The target is a DUF1266 domain-containing protein from Enterobacteriaceae.

Target sequence: MTDDGHANDLAGLYLTWHRSSPEEWKALIAGGSERGLIYTQFVAQTAMCCGEGGIKAWDYVRMGFLSRVGVLNKWLTEDESLWLQSRVYIRAHHYYHSWMHYFSAYSLGRLYWQSSQCEDNASLREALTLYKYDSAGSRMFESRAELAAGSDRFYATLPWQPLTVQPECPVTLKDVSDL

Starting minibinder sequence: MKVDKNLLELSLFFAVTYLKFEMGMDDVSLDDSEEEVVEALKKAMDYMKEPNAEGVKKAFQEAIKMILSL

Backbone model:
């Protein structure tokens, strides 16, 4: 429930996979534990879909959502929330090239996040079984594909493009450190 | 603050995406007014699997900490 750090868990592996030869990757993961191999297999099978950003997209969507929750609860002003979300958007645009790319990585990140509840390796392997993912049988993944295909007016009208102006941090945001 | 119009729409997009995918609230869209999205967010807080309002606040605090470290 507070597991916002899972992007850090795999971030090094995604970066390594993208920056190593297949031989270097195989050597780096040799002798890993059974649990480590489950994670490295997950990374290897998803790295082309995710890119170097890996599953950070899951963290980013959740950060954006919780920034809006902060406004609802009056923990943040609207300006503070929008500035915080601009930081997230800049990083999302750095790693991801399209709404489809972003939400595909998000869906894989959510799968990883759900797997964190698995205590034994057999359960973890089942939770990260990619033929379920590859079958597009996940209702979650299919729903995101429908949104990315433009059935919701939002996708049809908002291009994936970088911010042209970086907003300034509101002076009031220093108070957020007390939250 | 200088705010790109696209950033404001992205803020609503993040909220709508989470509501639709994580909370199953398929009737929420960006055609809704901001007030309607806020009401959907209040309902979503009741459906979050945080144990209580302190759980929601803790998740918020951790998210802000992560954003500030970007």
């Amino acid at each position: 429930m507070t597991d916002d750090g899972h992007a850090n868990d795999l971030a090094g592996l995604y970066l390594t996979w993208h920056r190593s030869s297949p031989e270097e990757w195989k050597a780096l993961i040799a002798g890993g534990s059974e649990r480590g191999l489950i994670y490295t297999q997950f990374v290897a099978q998803t790295a082309m879909c995710c890119g170097e950003g890996g599953i950070k997209a899951w963290d980013y969507v959740r950060m954006g959502f919780l920034s809006r929750v902060g406004v609802l609860n009056k923990w943040l002003t609207e300006d503070e929330s929008l500035w915080l979300q601009s930081r997230v958007y800049i990083r999302a645009h750095h790693y991801y090239h399209s709404w489809m790319h972003y939400f595909s990585a998000y869906s894989l990140g959510r799968l990883y996040w759900q797997s964190s509840q698995c205590e034994d390796n057999a359960s973890l392997r089942e939770a990260l079984t990619l033929y379920k993912y590859d079958s597009a049988g996940s209702r979650m993944f299919e729903s995101r594909a429908e949104l990315a295909a433009g059935s919701d007016r939002f996708y049809a009208t908002l291009p994936w493009q970088p911010l042209t102006v970086q907003p300034e941090c509101p002076v009031t945001l220093k108070d957020v450190s007390d939250l | 603050m200088k705010v790109d119009k696209n950033l404001l729409e992205l803020s609503l997009f993040f909220a709508v995406t989470y509501l639709k995918f994580e909370m199953g609230m398929d009737d929420v869209s960006l055609d809704d007014s901001e007030e309607e999205v806020v009401e959907a967010l209040k309902k979503a807080m009741d459906y979050m699997k945080e144990p209580n309002a302190e759980g929601v606040k803790k998740a918020f605090q951790e998210a802000i900490k992560m954003i500030l470290s970007l």

Every structure and change in binding described here is a computed prediction, not a measurement.

Round 1 makes the substitution p.Ile64Val in the binder's third helix, where isoleucine rests against target Leu84. Predicted binding is unchanged, and the starting sequence remains the working design. Valine touches target Val176 instead, so a slightly smaller hydrophobic side chain seems to serve equally well.

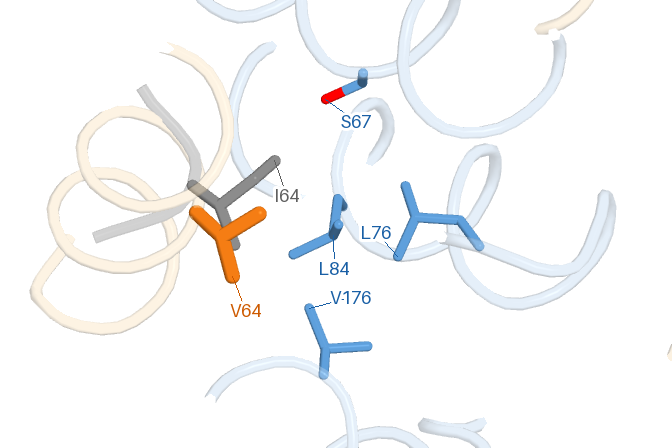
Binder p.Ile64Val is shown near target Leu84 and Val176, with the old side chain gray, the new one orange and target residues blue. Each close-up shows one of several predicted models, with close polar atoms joined by dashes; a bond that most other predictions lack is treated as absent in the text.

Round 2 tries p.Leu7Ser in the first helix, replacing a leucine that contacts target Leu82, Ser86 and Pro167. The change is predicted to be harmless, but is not kept. Serine retains only Leu82 while nearby contacts shift, suggesting that leucine's bulk is dispensable.

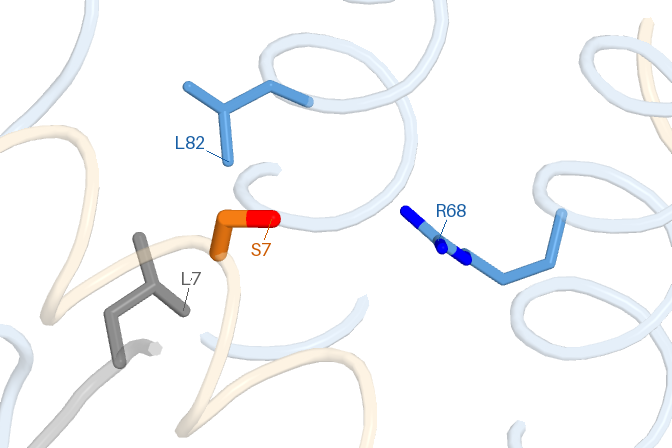
Binder p.Leu7Ser near target Arg68 and Leu82, with the old binder overlaid on the new pose.

Round 3 pairs p.Ser11Asn with p.Lys57Leu. The serine hydrogen-bonds to target Gln85, and the lysine lies against target Trp75. The pair scores below the working design. The variant cannot be placed reliably on the target, so its contacts are unknown and neither substitution can be singled out.

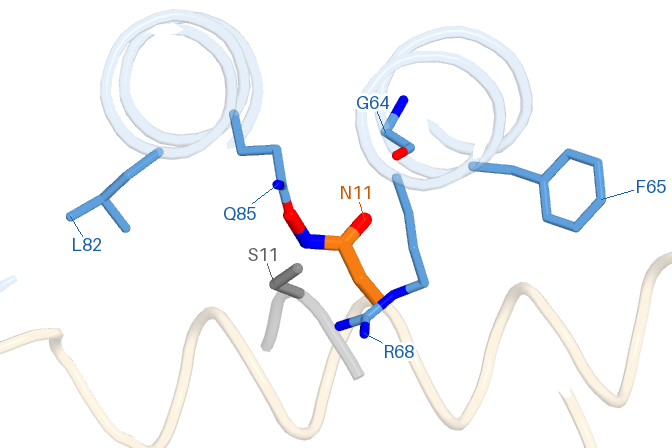
Binder p.Ser11Asn near target Arg68 and Gln85.

In round 4, p.Phe21Tyr adds a hydroxyl to a first-helix ring that meets target Ser143, Arg144 and Leu147. It scores level with the working design, and phenylalanine stays. Tyrosine trades target Arg144 for Phe103, Tyr106 and a backbone hydrogen bond with Arg110. Either aromatic ring apparently fits.

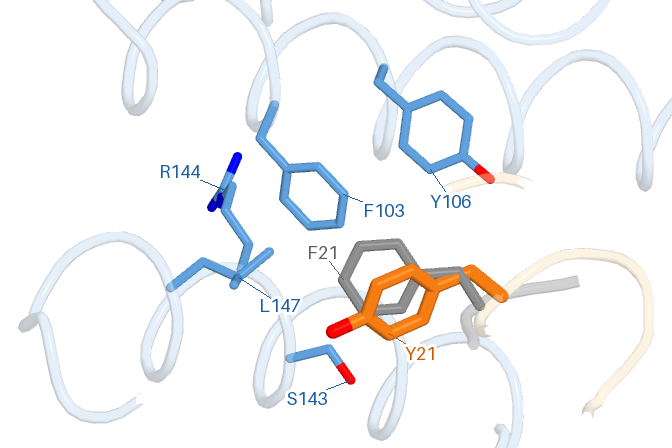
Binder p.Phe21Tyr among target Phe103, Tyr106, Ser143, Arg144 and Leu147.

Round 5 introduces p.Leu68Thr late in the third helix, where leucine sits against target Trp83 and Leu84. Predicted binding is reduced. No dependable pose emerges, but a shorter, more polar side chain would plausibly cover this hydrophobic patch less well.

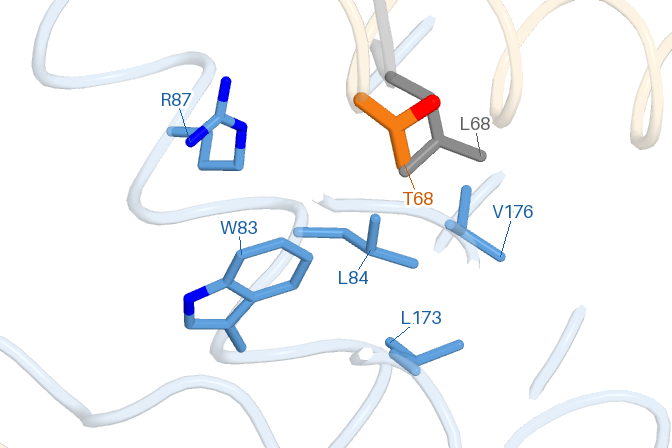
Binder p.Leu68Thr beside target Trp83 and Leu84.

Round 6 turns to the second helix with p.Met45Ser. The methionine contacts target Val69, Leu72 and Asn73. The substitution is predicted to boost binding greatly, and it enters the working design. Serine hydrogen-bonds to target Asn73, and binder Lys49 now does too. The target's amide probably prefers a polar partner to a bulky hydrophobic neighbor.

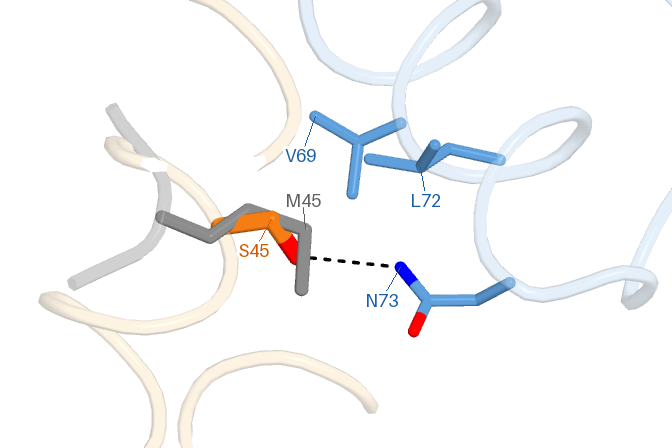
Binder p.Met45Ser facing target Val69, Leu72 and Asn73.

Round 7 tests p.Ile67Gln in the third helix. The isoleucine nestles among target Met63, Leu84, Arg87 and Val88, with a backbone hydrogen bond to Arg87. This variant scores far below the working design. Its placement is uncertain, though a likely cost is putting a polar amide in a largely hydrophobic site.

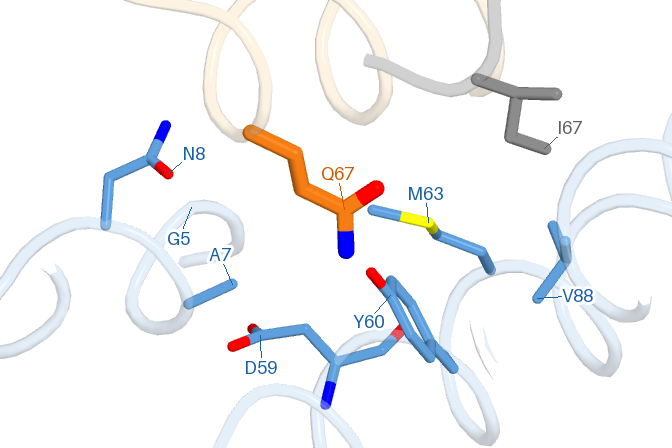
Binder p.Ile67Gln overlaid on the earlier pose, near target Met63 and Val88.

Round 8 combines p.Asp4Lys and p.Leu41Ile. The aspartate, in the opening loop, touches target Leu163 and hydrogen-bonds to Thr164 and the Val165 backbone. The leucine, in the second helix, meets target Phe65, Arg68 and Leu72. Together the changes are predicted to be very harmful. Lysine loses those hydrogen bonds and touches target Leu82, isoleucine loses Phe65, and the salt bridge from binder Glu34 to target Arg68 disappears. Either substitution, or both, could be responsible.

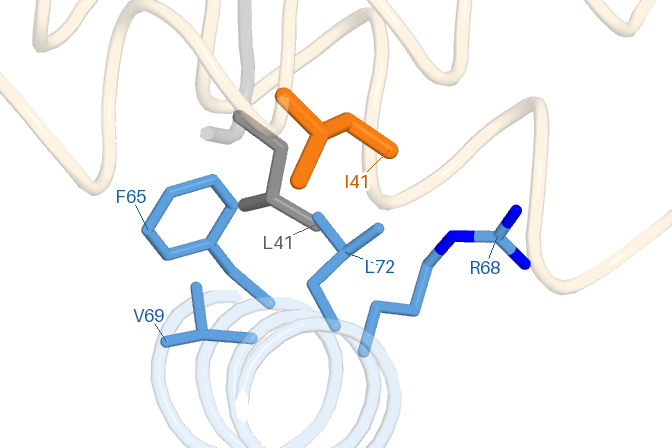
Binder p.Leu41Ile near target Phe65, Arg68 and Leu72.

Round 9 places p.Thr17Trp in the first helix, where threonine touches target Val61 and Tyr106. Predicted binding is sharply reduced. Tryptophan keeps Tyr106 but leaves Val61 for target Met140 and Leu147, while binder Phe13 loses target Trp99 and Tyr102. The large ring may disturb how the helix sits.

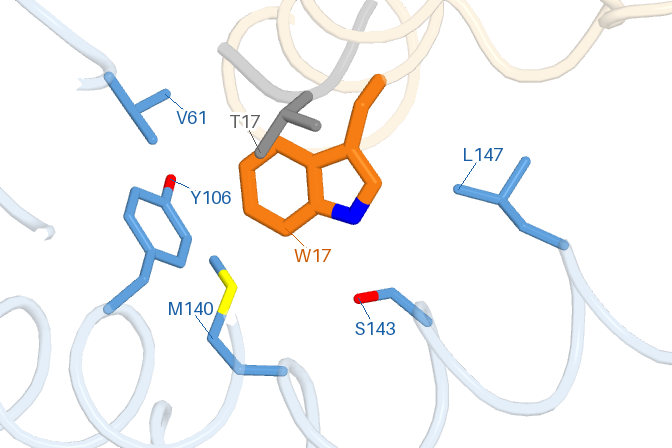
Binder p.Thr17Trp among target Val61, Tyr106, Met140 and Leu147.

In round 10, p.Ser45Leu replaces the serine that hydrogen-bonds to target Asn73. This is predicted to diminish binding. Leucine touches target Leu72 and Asn73 much as methionine does, but its side chain cannot form the bond, which supports a polar preference here.

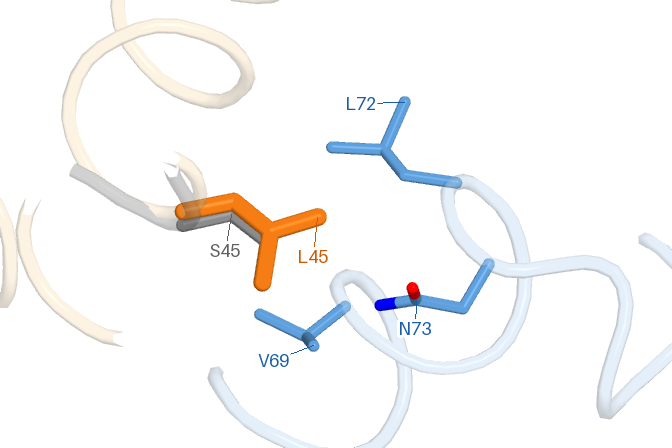
Binder p.Ser45Leu beside target Val69, Leu72 and Asn73.

Round 11 tries p.Thr17Asn at the threonine lying against target Val61 and Tyr106. It scores far below the working design. Asparagine contacts only target Leu147, and binder Tyr18 loses its packing against target Val61 and Arg62. Excess bulk is evidently not the only hazard here, and threonine's compact branch and methyl group may matter.

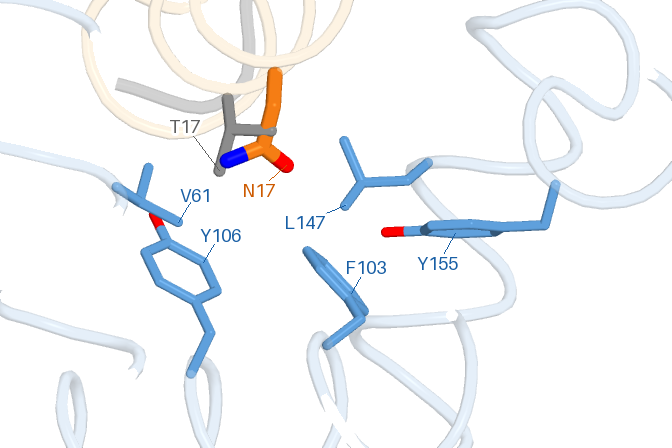
Binder p.Thr17Asn near target Val61, Tyr106 and Leu147.

Round 12 joins p.Thr17Ile, at that same threonine, with p.Lys57Tyr, at the lysine beside target Trp75. The combination is predicted to be harmful. Tyrosine keeps Trp75, while isoleucine meets target Phe103 and Tyr106. All three replacements for binder Thr17 lose target Val61, a possible common cause, although the tyrosine could also contribute here.

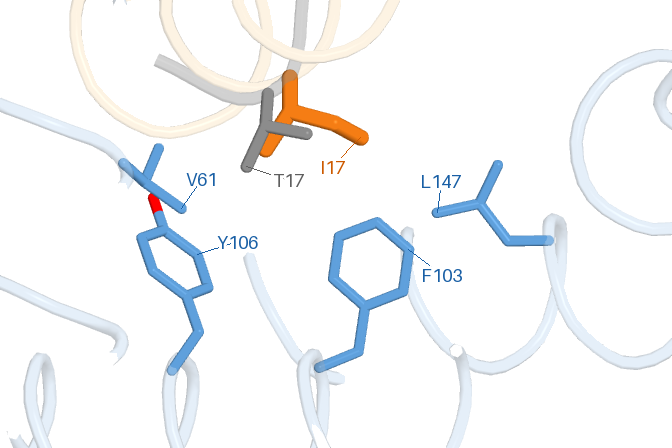
Binder p.Thr17Ile near target Val61, Phe103 and Tyr106.

Round 13 applies p.Leu7Ser and p.Ile67Gln together. The leucine now contacts target Leu82, Gln85 and Ser86, and the isoleucine target Met63, Leu84, Arg87 and Val88. Predicted binding is greatly reduced. There is no trustworthy pose to inspect, but glutamine is the likelier cause, since it has a similar effect alone in round 7.

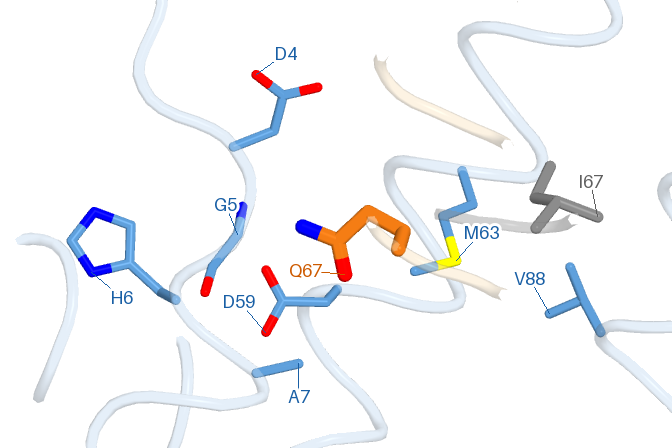
Binder p.Ile67Gln in the double variant, overlaid on the earlier pose near target Met63 and Val88.

Round 14 makes p.Leu12Lys and p.Asp26Glu. The first-helix leucine has no consistent target partner, and the loop aspartate forms a salt bridge with target Arg139. The pair is predicted to be helpful, and both join the working design. Lysine only grazes target Arg68, and glutamate makes no lasting contact. Elsewhere, binder Leu7, Ala15 and Val56 pick up target Tyr89, Arg68 and Trp75, respectively. These contacts do not clearly explain the gain or assign it to either substitution.

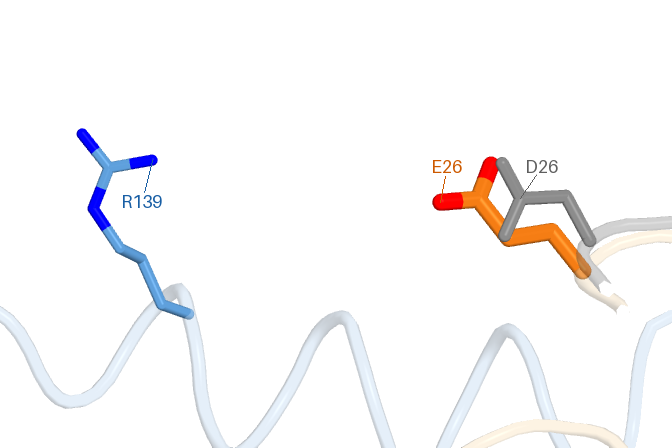
Binder p.Asp26Glu with target Arg139.

Round 15 introduces p.Phe14Asn in the first helix, where the ring contacts target Tyr60, Val61, Gly64, Gln85 and Val88. Predicted binding is improved, and asparagine is carried forward. It keeps Val61 and hydrogen-bonds to target Tyr102, while binder Glu9, Leu10 and Thr17 gain target Trp99, Tyr102 and Phe103, respectively. A smaller polar residue may satisfy the tyrosine hydroxyl and let the helix settle against these aromatic rings.

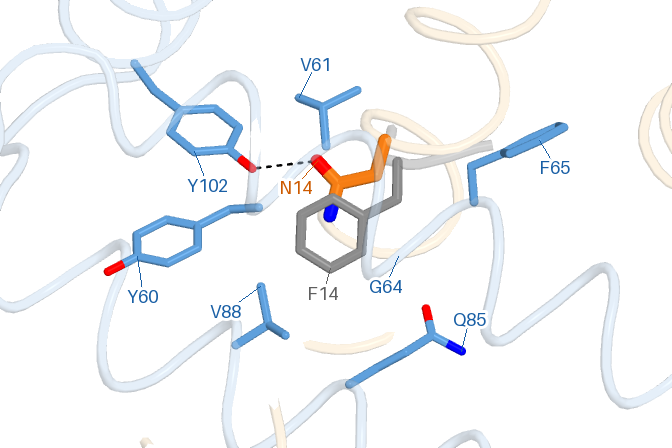
Binder p.Phe14Asn among target Tyr60, Val61, Gln85 and Tyr102.

Round 16 tests p.Ser45Asn, again at the hydrogen-bond partner of target Asn73. Predicted binding is essentially unchanged, so serine stays. Asparagine also bonds to Asn73, suggesting that this interaction matters more than which small polar residue supplies it.

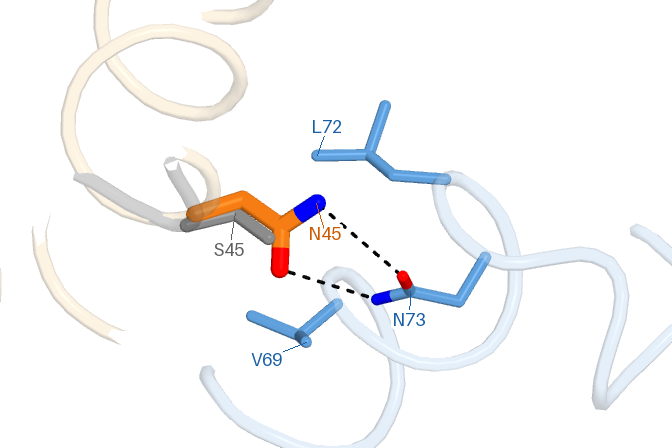
Binder p.Ser45Asn facing target Val69, Leu72 and Asn73.

In round 17, p.Lys57Phe replaces the third-helix lysine alongside target Trp75. It is predicted to be harmless and is not adopted. Phenylalanine rests on the same tryptophan, so this contact probably needs nonpolar surface more than a positive charge.

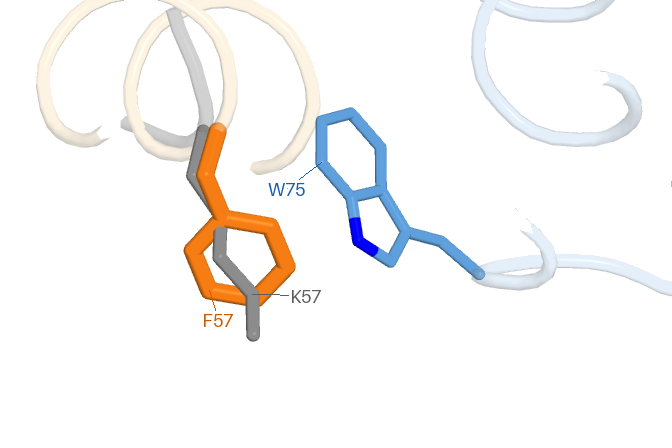
Binder p.Lys57Phe beside target Trp75.

Round 18 couples p.Leu10Asp with p.Phe13Ile in the first helix. Both old residues touch target Trp99 and Tyr102, with the leucine also reaching Tyr89 and Trp160, and the phenylalanine Phe103 and Tyr155. The variant scores about level with the working design and is set aside. Aspartate keeps target Tyr89 and Trp99 and hydrogen-bonds to His93, while isoleucine meets target Trp99, Phe103 and Leu158. New hydrogen bonds, including those from binder Asn6 to the target backbone at Gln161 and Pro162, may offset the lost packing.

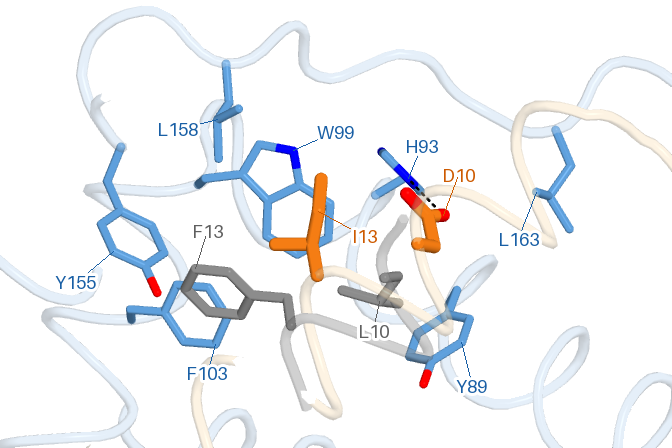
Binder p.Leu10Asp and p.Phe13Ile near target Tyr89, His93, Trp99 and Phe103.

The best design overall carries p.Leu12Lys, p.Phe14Asn, p.Asp26Glu and p.Met45Ser. It scores far above the start, and its interface is predicted with confidence.

Final sequence: MKVDKNLLELSKFNAVTYLKFEMGMEDVSLDDSEEEVVEALKKASDYMKEPNAEGVKKAFQEAIKMILSL

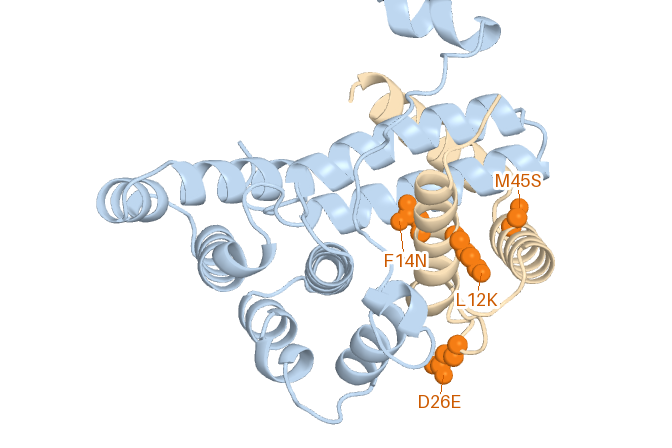
The whole final complex, with the target pale blue, the binder pale orange and side chains that differ from the start as orange spheres.

Against this target, the predictions favor small polar side chains at two binder positions: serine or asparagine at 45 to bond with target Asn73, and asparagine at 14 to bond with target Tyr102. They favor compact threonine at 17, against target Val61 and Tyr106, and hydrophobic residues at 67 and 68, over target Met63, Trp83, Leu84 and Val88. Binder Lys12 and Glu26 are supported only as a pair. Binder Asp4 and Ser11, which form hydrogen bonds, and Leu41, which covers target Phe65, are prudent to keep, though none is tested alone.

The predictions allow more freedom at binder positions 7, 21, 57 and 64, and at 10 and 13 when changed together. They argue against a large hydrophobic residue at 45, a bulky ring or an amide at 17, and polar replacements at 67 or 68.